# Varying a minibinder against Rothia acyl carrier protein

The target is acyl carrier protein from Rothia.

Target sequence: MSLDQLKELLASYLPQGSQDLDPFSSIFDAGLDSMGAFLLLDDLAAAGYQIEFTDFVAHPTLQFLREATA

Starting binder sequence: SNNSPYSPEYQEMIKKAFKIAAENVDENGNVDHEEIKKKLREEGISEEDIREFIQILKQFSPKMLKEILDIVEIIIKAEEAAQ

Predicted starting complex, target first:
Amino acid sequence: MSLDQLKELLASYLPQGSQDLDPFSSIFDAGLDSMGAFLLLDDLAAAGYQIEFTDFVAHPTLQFLREATA
Amino acid sequence: SNNSPYSPEYQEMIKKAFKIAAENVDENGNVDHEEIKKKLREEGISEEDIREFIQILKQFSPKMLKEILDIVEIIIKAEEAAQ
């Protein structure tokens, strides 16, 4: 998935939206909560991308998600 | 199917590390970093990986860390029950 596609998916999980999200900064620092992280990965699973919760939490960035959905 | 940029060995290590953290977090989200390091060494995890993992834990507030580790525990218990 592109950065733009990932930002669109993330927009509903972030209080300030996803447009200013730096690809290398923690998405949790941008306001993603723990349930939002779980639900985000469930949405990605429904799109065909099986991502371990522990992998995401270790590196919770757009860069990681882009690599995991490539 | 596993969509990960990480090796299977790294994925196994990080999951084990999070399981140990989840077993050693208190109700307020505080962890004893030295006890976690000790347990990671007992599992054969390298000092470099231990250092990286402790820095990952330190990025979270206690409240967020507790919430994350509660989810980790649920996931791991569900996977163990499916075996």

Every structure here, and every rise, fall or lack of change in binding, is a computed estimate rather than a measurement.

## 1. Y6->F and I75->L

Binder Y6, in the N-terminal loop, packs against target D55, H59 and F64 and hydrogen-bonds to H59. Binder I75, in helix 4, rests on target F38 and F53.

Note on this pair: predicted binding goes up, and the variant becomes the incumbent, the design to beat. F6 keeps the packing without the hydrogen bond, while L75 touches only F53. The ring may matter more than its hydroxyl, but the contacts do not explain the gain, and neither substitution is isolated.

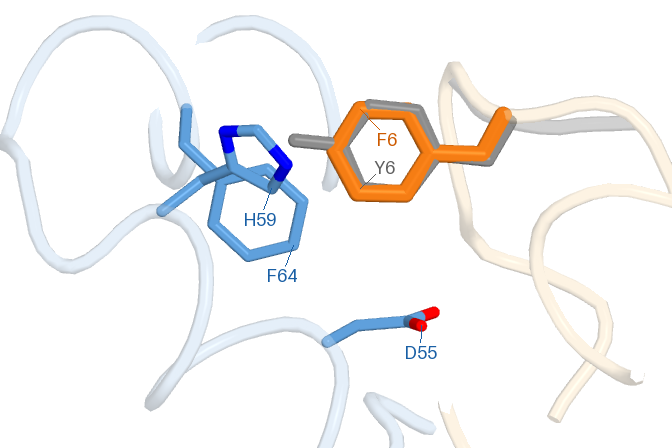
Y6->F beside target D55, H59 and F64, with the old side chain gray, the new one orange and target residues blue. In every panel, a dashed line is a polar contact in that particular model; only those that persist from model to model count as bonds in the text.

## 2. K15->N and E52->R

Binder K15, in helix 1, forms a salt bridge with target E52. The binder's own E52, in helix 3, has no lasting contact.

When these substitutions are modeled, the complex is essentially unaffected, so the incumbent stays. N15 hydrogen-bonds to target T54, and R52 makes no steady contact. The new bond may offset the lost salt bridge.

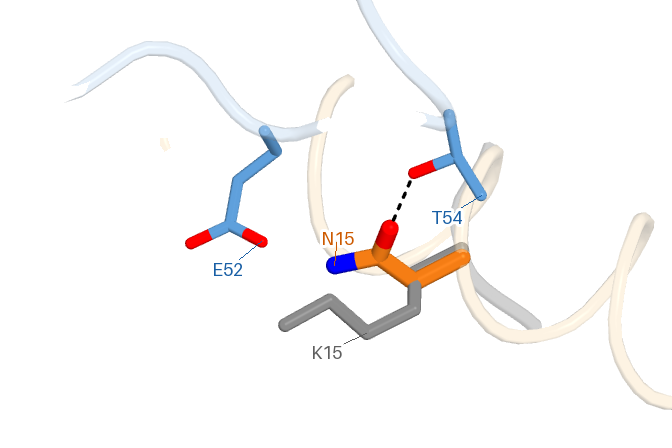
K15->N with target E52 and T54.

## 3. S1->Y and I68->G

Binder S1 grazes target Q50, while I68 in helix 4 packs against target F28 and V57.

The pair is a large predicted loss for binding, with no reliable pose. Glycine removes a hydrophobic side chain and tends to loosen helices, making I68->G the likelier cause.

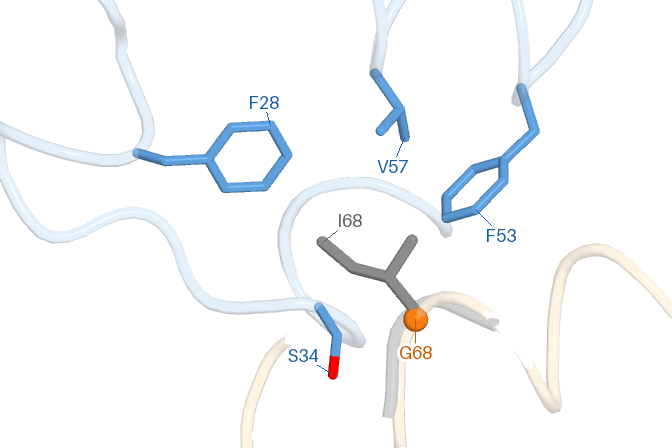
I68->G overlaid on the incumbent's pose, with target F28, S34, F53 and V57.

## 4. Q11->M, I14->A, F18->E and I71->V

In helix 1, binder Q11 hydrogen-bonds to target D55, I14 touches target A58, and F18 covers target T54 and V57. Binder I71, in helix 4, meets target S34 and F53.

Predicted affinity class for this set: severely compromised. The binder cannot be placed with confidence. Shrinking hydrophobic side chains, removing a hydrogen-bonding group and putting a charge against V57 could all contribute.

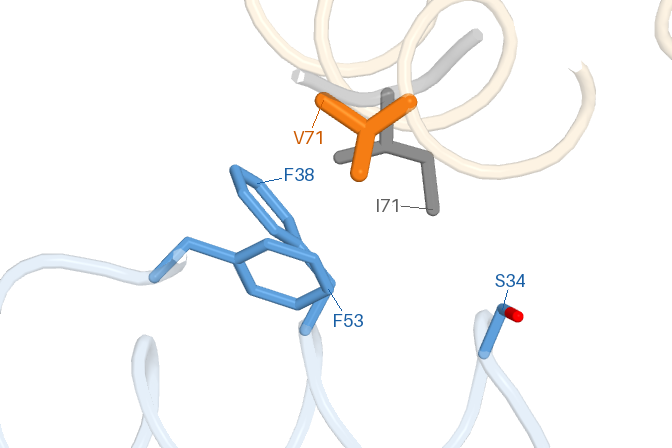
I71->V with target S34, F38 and F53.

## 5. P5->V, I14->L, L40->V and E73->L

Binder P5 sits against target F64, E67 and A68, and I14 against target A58. Binder L40 (helix 2) and E73 (helix 4) have no steady partners on the target.

Note on these substitutions: computed binding goes up, and all four pass into the new incumbent. V5 and L14 keep their predecessors' partners, V40 and L73 gain none, and binder K15 now also packs against target E52. Leucine favors helices more than isoleucine does, which might help at 14, but the contacts single out no cause.

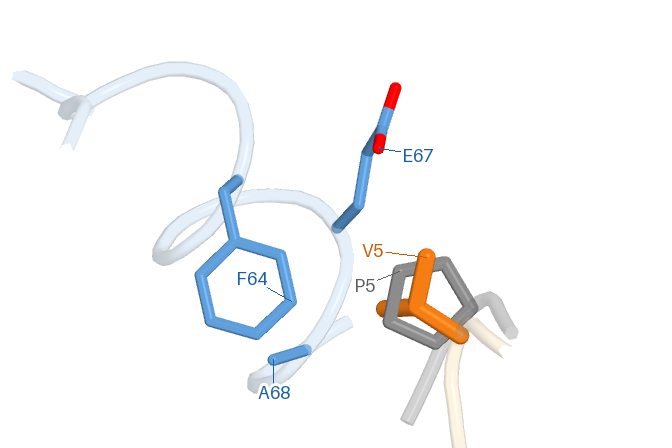
P5->V with target F64, E67 and A68.

## 6. V5->L, Q11->H, L14->F and I71->M

Binder V5 touches target F64, E67 and A68; Q11 bonds to and packs against target D55; and L14 meets target A58. Binder I71 lies against target S34, F38 and F53.

When this set is modeled, the complex is destabilized, and the incumbent stands. H11 keeps D55 and adds target E52, F14 keeps A58, and M71 trades S34 for target M35. L5 moves to target H59, while binder F6 leaves D55 and H59 for target E67 and A68. The longer side chain at 5 may be pushing the loop out of register.

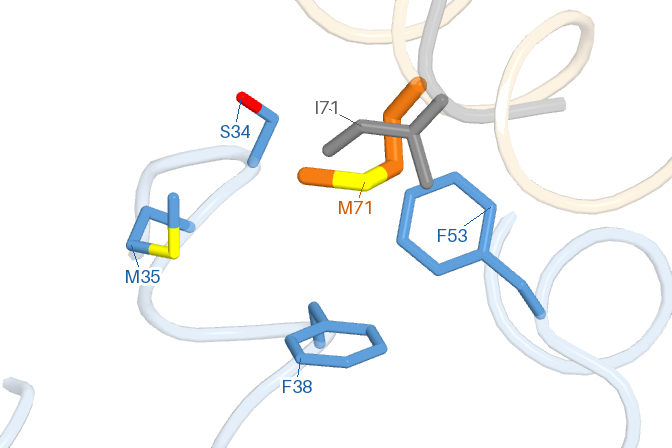
I71->M with target S34, M35, F38 and F53.

## 7. V5->I, K15->E, M64->G and I71->F

Binder V5 rests on target F64, E67 and A68, and K15 pairs with target E52. In helix 4, M64 touches target D33 and S34, and I71 touches target S34, F38 and F53.

Together these are a heavy predicted loss for binding. I5 shifts to target D55 and H59, E15 loses the salt bridge and meets F53, and G64 only brushes target F28 and D29. F71 spreads onto target A37, L41 and V57 as well. Repulsion between E15 and target E52, along with redistributed bulk on helix 4, plausibly displaces the binder.

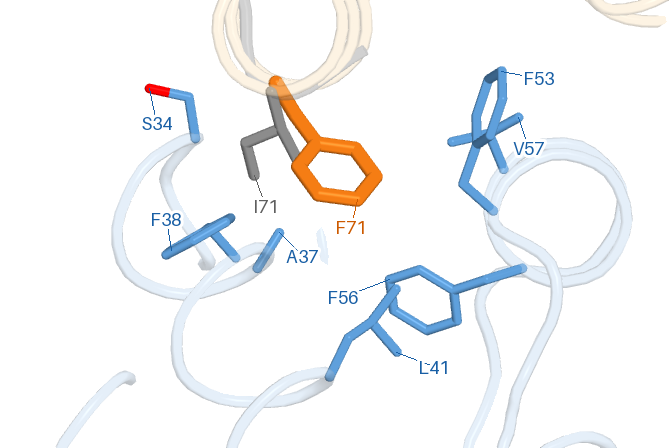
I71->F, with the old binder overlaid on the new pose, near target S34, A37, F38, L41, F53, F56 and V57.

## 8. N2->L, Y10->S, F18->V and F60->I

Binder N2 leans on target Y49, and Y10 in helix 1 hydrogen-bonds to target H59. Binder F18 covers target T54 and V57, and the loop residue F60 covers target F28 and V57.

Modeled affinity class: severely compromised, with no trustworthy pose. Replacing several aromatic rings with smaller groups probably leaves too little surface to hold the patch around V57.

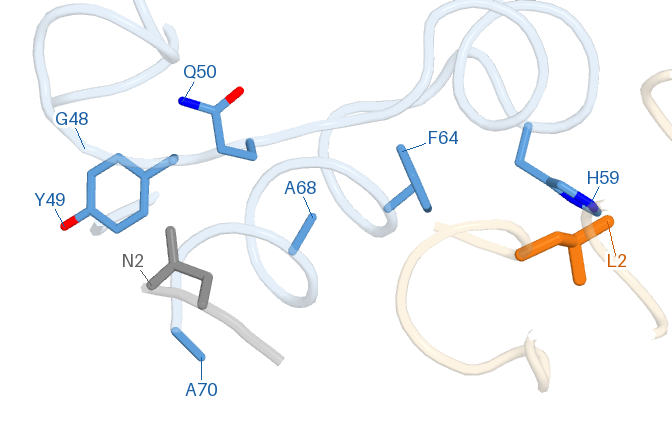
N2->L overlaid on the incumbent's pose, with target G48, Y49, Q50, H59, F64, A68 and A70.

## 9. V5->T and I71->F

Binder V5 packs against target F64, E67 and A68, and I71 against target S34, F38 and F53.

Note on this pair: predicted binding goes down sharply. T5 has no lasting contact, while F71 adds target M35, and binder M64 loses S34. Threonine resembles valine in shape, but its hydroxyl may suit the surface around F64 poorly. The ring at 71 could also be too bulky.

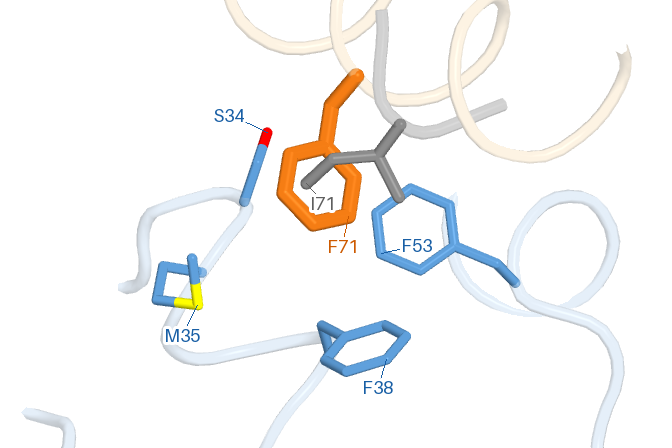
I71->F with target S34, M35, F38 and F53.

## 10. F18->M and I68->V

Binder F18 touches target T54 and V57, and I68 touches target F28 and V57.

When both substitutions are modeled, the complex is destabilized. M18 adds target A58 and V68 adds target S34, but binder M64 moves from S34 to F28 and binder E67 loses its hydrogen bond to S34. A flexible methionine and a shorter valine may fit less snugly despite touching more residues.

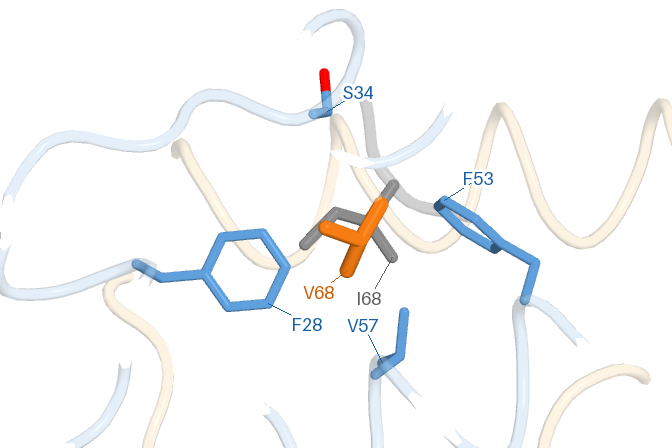
I68->V with target F28, S34, F53 and V57.

## 11. V5->P, R51->E, V72->A and L73->K

Binder V5 meets target F64, E67 and A68, and V72 in helix 4 meets target F53 and T54. Binder R51 (helix 3) and L73 make no steady contact.

The set is predicted to be about binding-neutral and is not kept. P5 retains valine's partners, A72 keeps only F53, and E51 and K73 remain unengaged. Binder N3 gains hydrogen bonds to the backbone of target Q50, and binder S4 bonds to target D55. Proline may organize the loop, balancing a cost elsewhere.

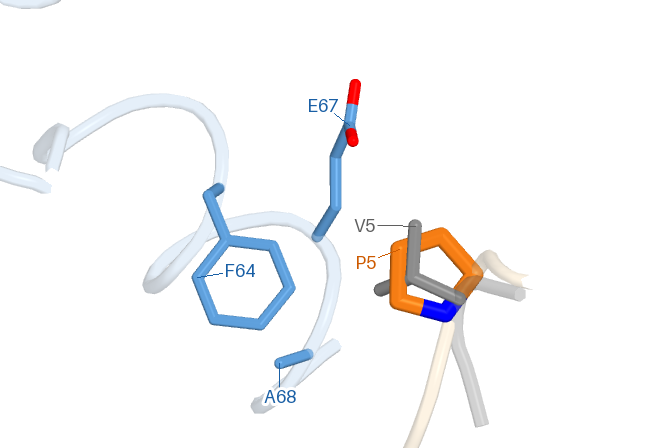
V5->P with target F64, E67 and A68.

## 12. Y10->L, F18->Y, V72->K and L75->F

Binder Y10 bonds to target H59, and F18 packs against target T54 and V57. On helix 4, V72 touches target F53 and T54, and L75 touches target F38 and F53.

Predicted affinity class: badly compromised, with no dependable pose. Leucine cannot make the bond to H59, and a hydroxyl, a charge and extra bulk may crowd the largely nonpolar surface around F53 and V57.

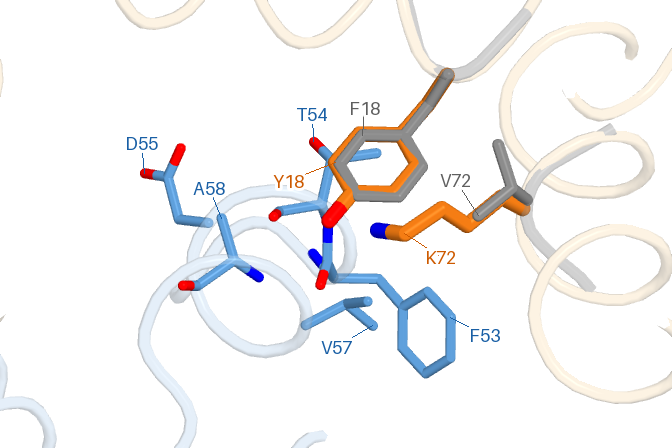
V72->K and F18->Y overlaid on the incumbent's pose, with target F53, T54, D55, V57 and A58.

## 13. N2->M, F6->Q, L14->K and F18->R

Binder N2 contacts target Y49, and F6 contacts target D55, H59 and F64. Binder L14 rests on target A58, and F18 on target T54 and V57.

Note on this set: computed binding drops steeply, and no convincing pose emerges. Polar or charged groups at 6, 14 and 18 would be costly to bury, which probably undermines the hydrophobic face.

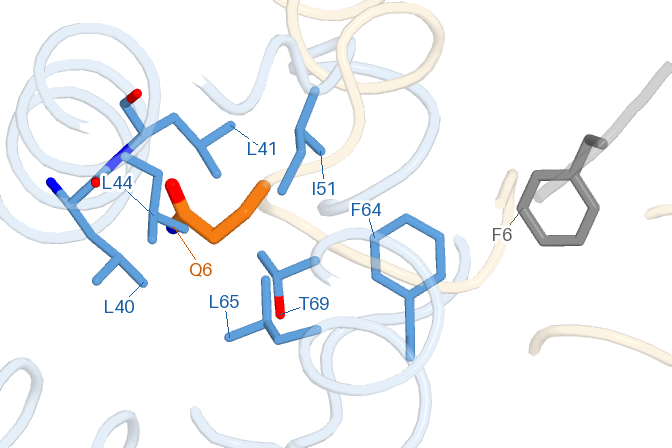
F6->Q overlaid on the incumbent's pose, with target L40, L41, L44, I51, F64, L65 and T69.

## 14. F6->L and M64->K

Binder F6 packs against target D55, H59 and F64, and M64 against target D33 and S34.

When the pair is modeled, the complex is destabilized. L6 keeps the same partners, though without a flat ring to lay against them. K64 turns to target F28 and bonds to the backbone of target L32, while binder E67 loses its bond to target S34. Either change could be responsible.

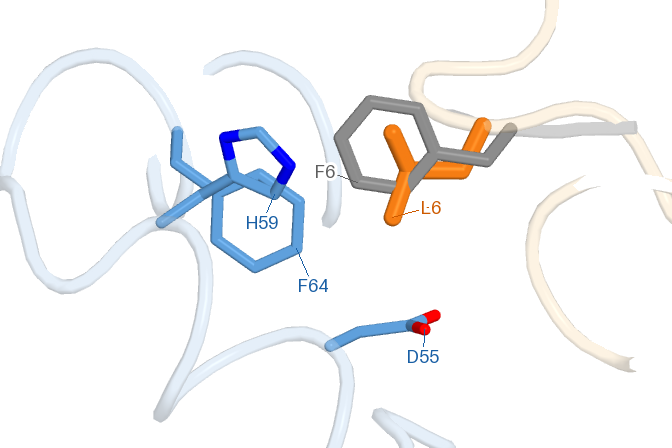
F6->L with target D55, H59 and F64.

## 15. V5->P, A22->G, V72->A and K77->E

Binder V5 lies on target F64, E67 and A68, and V72 on target F53 and T54. Binder A22 (helix 1) and K77 (helix 4) have no lasting target contact.

This set is a predicted gain for binding and becomes the incumbent. P5 keeps the same partners, A72 touches only F53, and G22 and E77 make no steady contact. Binder N3 and S4 bond to target Q50 and D55, respectively. Binder I56 gains target V57, while I71 loses target F38.

Variant 11 shares V5->P and V72->A yet is predicted to be neutral. The difference therefore seems to lie in substitutions away from the interface, and the contacts do not explain it.

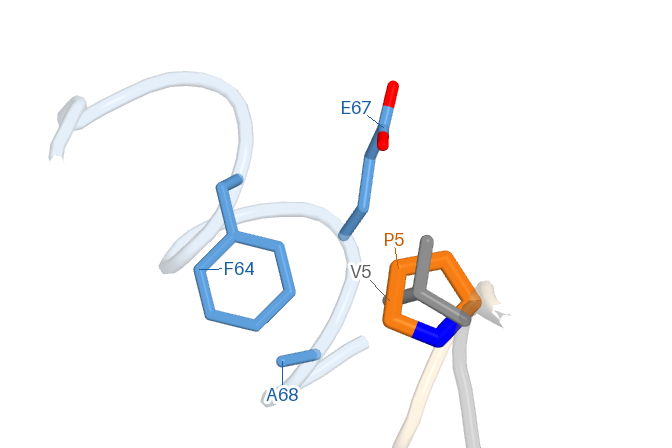
V5->P with target F64, E67 and A68.

## 16. F6->Y and R51->E

Binder F6 contacts target D55, H59 and F64, while R51 has no steady partner.

Computed affinity class: compromised, so the incumbent remains. Y6 regains the hydrogen bond to H59, E51 stays unengaged, and binder I56 loses target V57. As in variant 1, the hydroxyl seems not to repay the cost of shedding water, although R51->E may share the blame.

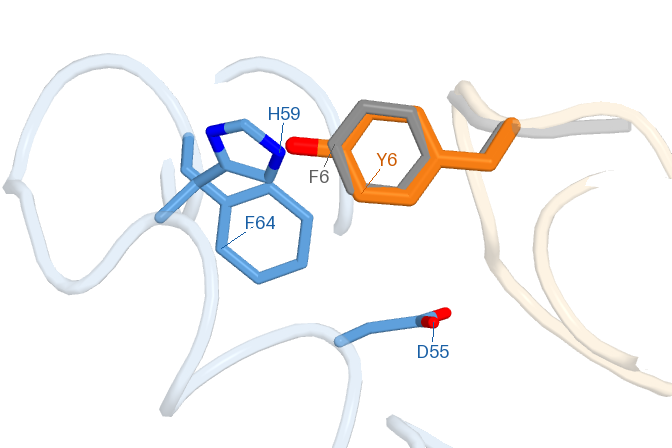
F6->Y with target D55, H59 and F64.

## 17. P5->I, E67->F, A72->Y and E79->K

Binder P5 packs against target F64, E67 and A68. On helix 4, the binder's E67 bonds to target S34, A72 touches target F53, and E79 sits near the like-charged target E52.

Note on these substitutions: predicted binding falls a long way. F67 touches S34 without bonding, Y72 adds target T54, and K79 finds no partner. I5 shifts to target H59 and F64, and binder N3 and S4 lose their contacts. A dislodged loop may outweigh any relief of charge repulsion.

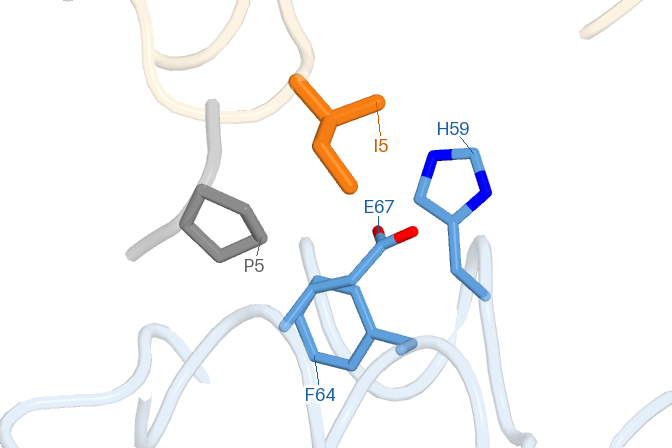
P5->I, with the old binder overlaid on the new pose, near target H59, F64 and E67.

## 18. S4->I, F6->I, L14->R and A72->V

Binder S4 bonds to target D55, and F6 packs against target D55, H59 and F64. Binder L14 touches target A58, and A72 touches target F53.

When this set is modeled, the complex is strongly destabilized. R14 forms a salt bridge with D55, bonds to H59 and packs against target T54 and A58, and V72 also reaches T54. However, I4 loses contact, I6 keeps only D55, and binder N3 and P5 shed contacts too. Arginine's new interactions apparently cannot make up for the loosened loop.

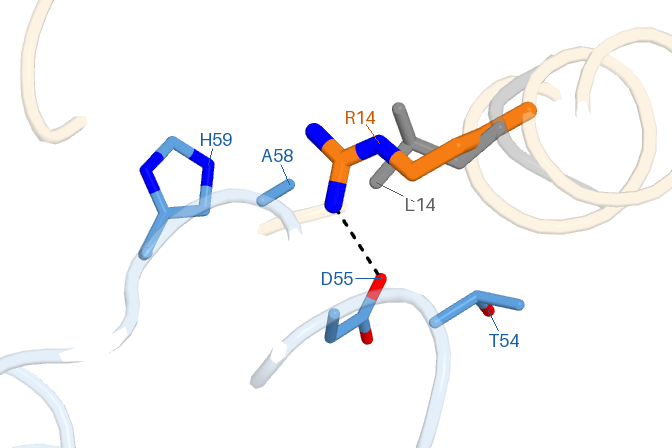
L14->R with target T54, D55, A58 and H59.

## The final design and what the target wants

Variant 15 is the best overall, with a confidently modeled interface and far better predicted binding than the start. It carries Y6->F, I14->L, A22->G, L40->V, V72->A, E73->L, I75->L and K77->E.

Final binder sequence: SNNSPFSPEYQEMLKKAFKIAGENVDENGNVDHEEIKKKVREEGISEEDIREFIQILKQFSPKMLKEILDIALILIEAEEAAQ

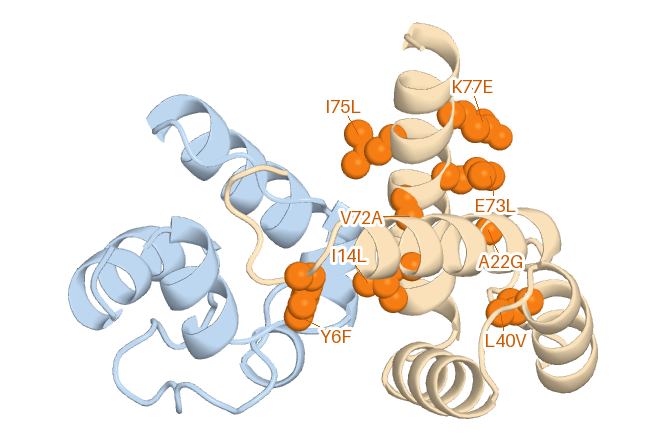
The final complex, with the target pale blue, the binder pale orange and side chains that differ from the start as orange spheres.

Because substitutions come in groups, preferences at single positions are inferences. The predictions favor a hydrophobic binder face over target F28, F38, F53, V57 and A58. It uses aromatic rings at binder 18 and 60, medium aliphatic side chains at 14, 56, 68, 71 and 75, methionine at 64, and alanine or valine at 72.

In the binder's N-terminal loop, they favor proline or valine at 5 and phenylalanine at 6, against target F64 and its neighbors. Polar contacts surround this packing: binder N3 with target Q50, S4 and Q11 with target D55, Y10 with target H59, and E67 with target S34. Binder K15 pairs with target E52, though that salt bridge appears replaceable.

The predictions argue against charges at binder 14 or 18, glycine at 64 or 68, bulky groups at 71 or 72, and longer or polar side chains at 5. Every variant that replaces F18, or removes the ring at 6, is predicted to bind less well. Keeping the loop and the hydrophobic face seated appears to count for more than adding contacts.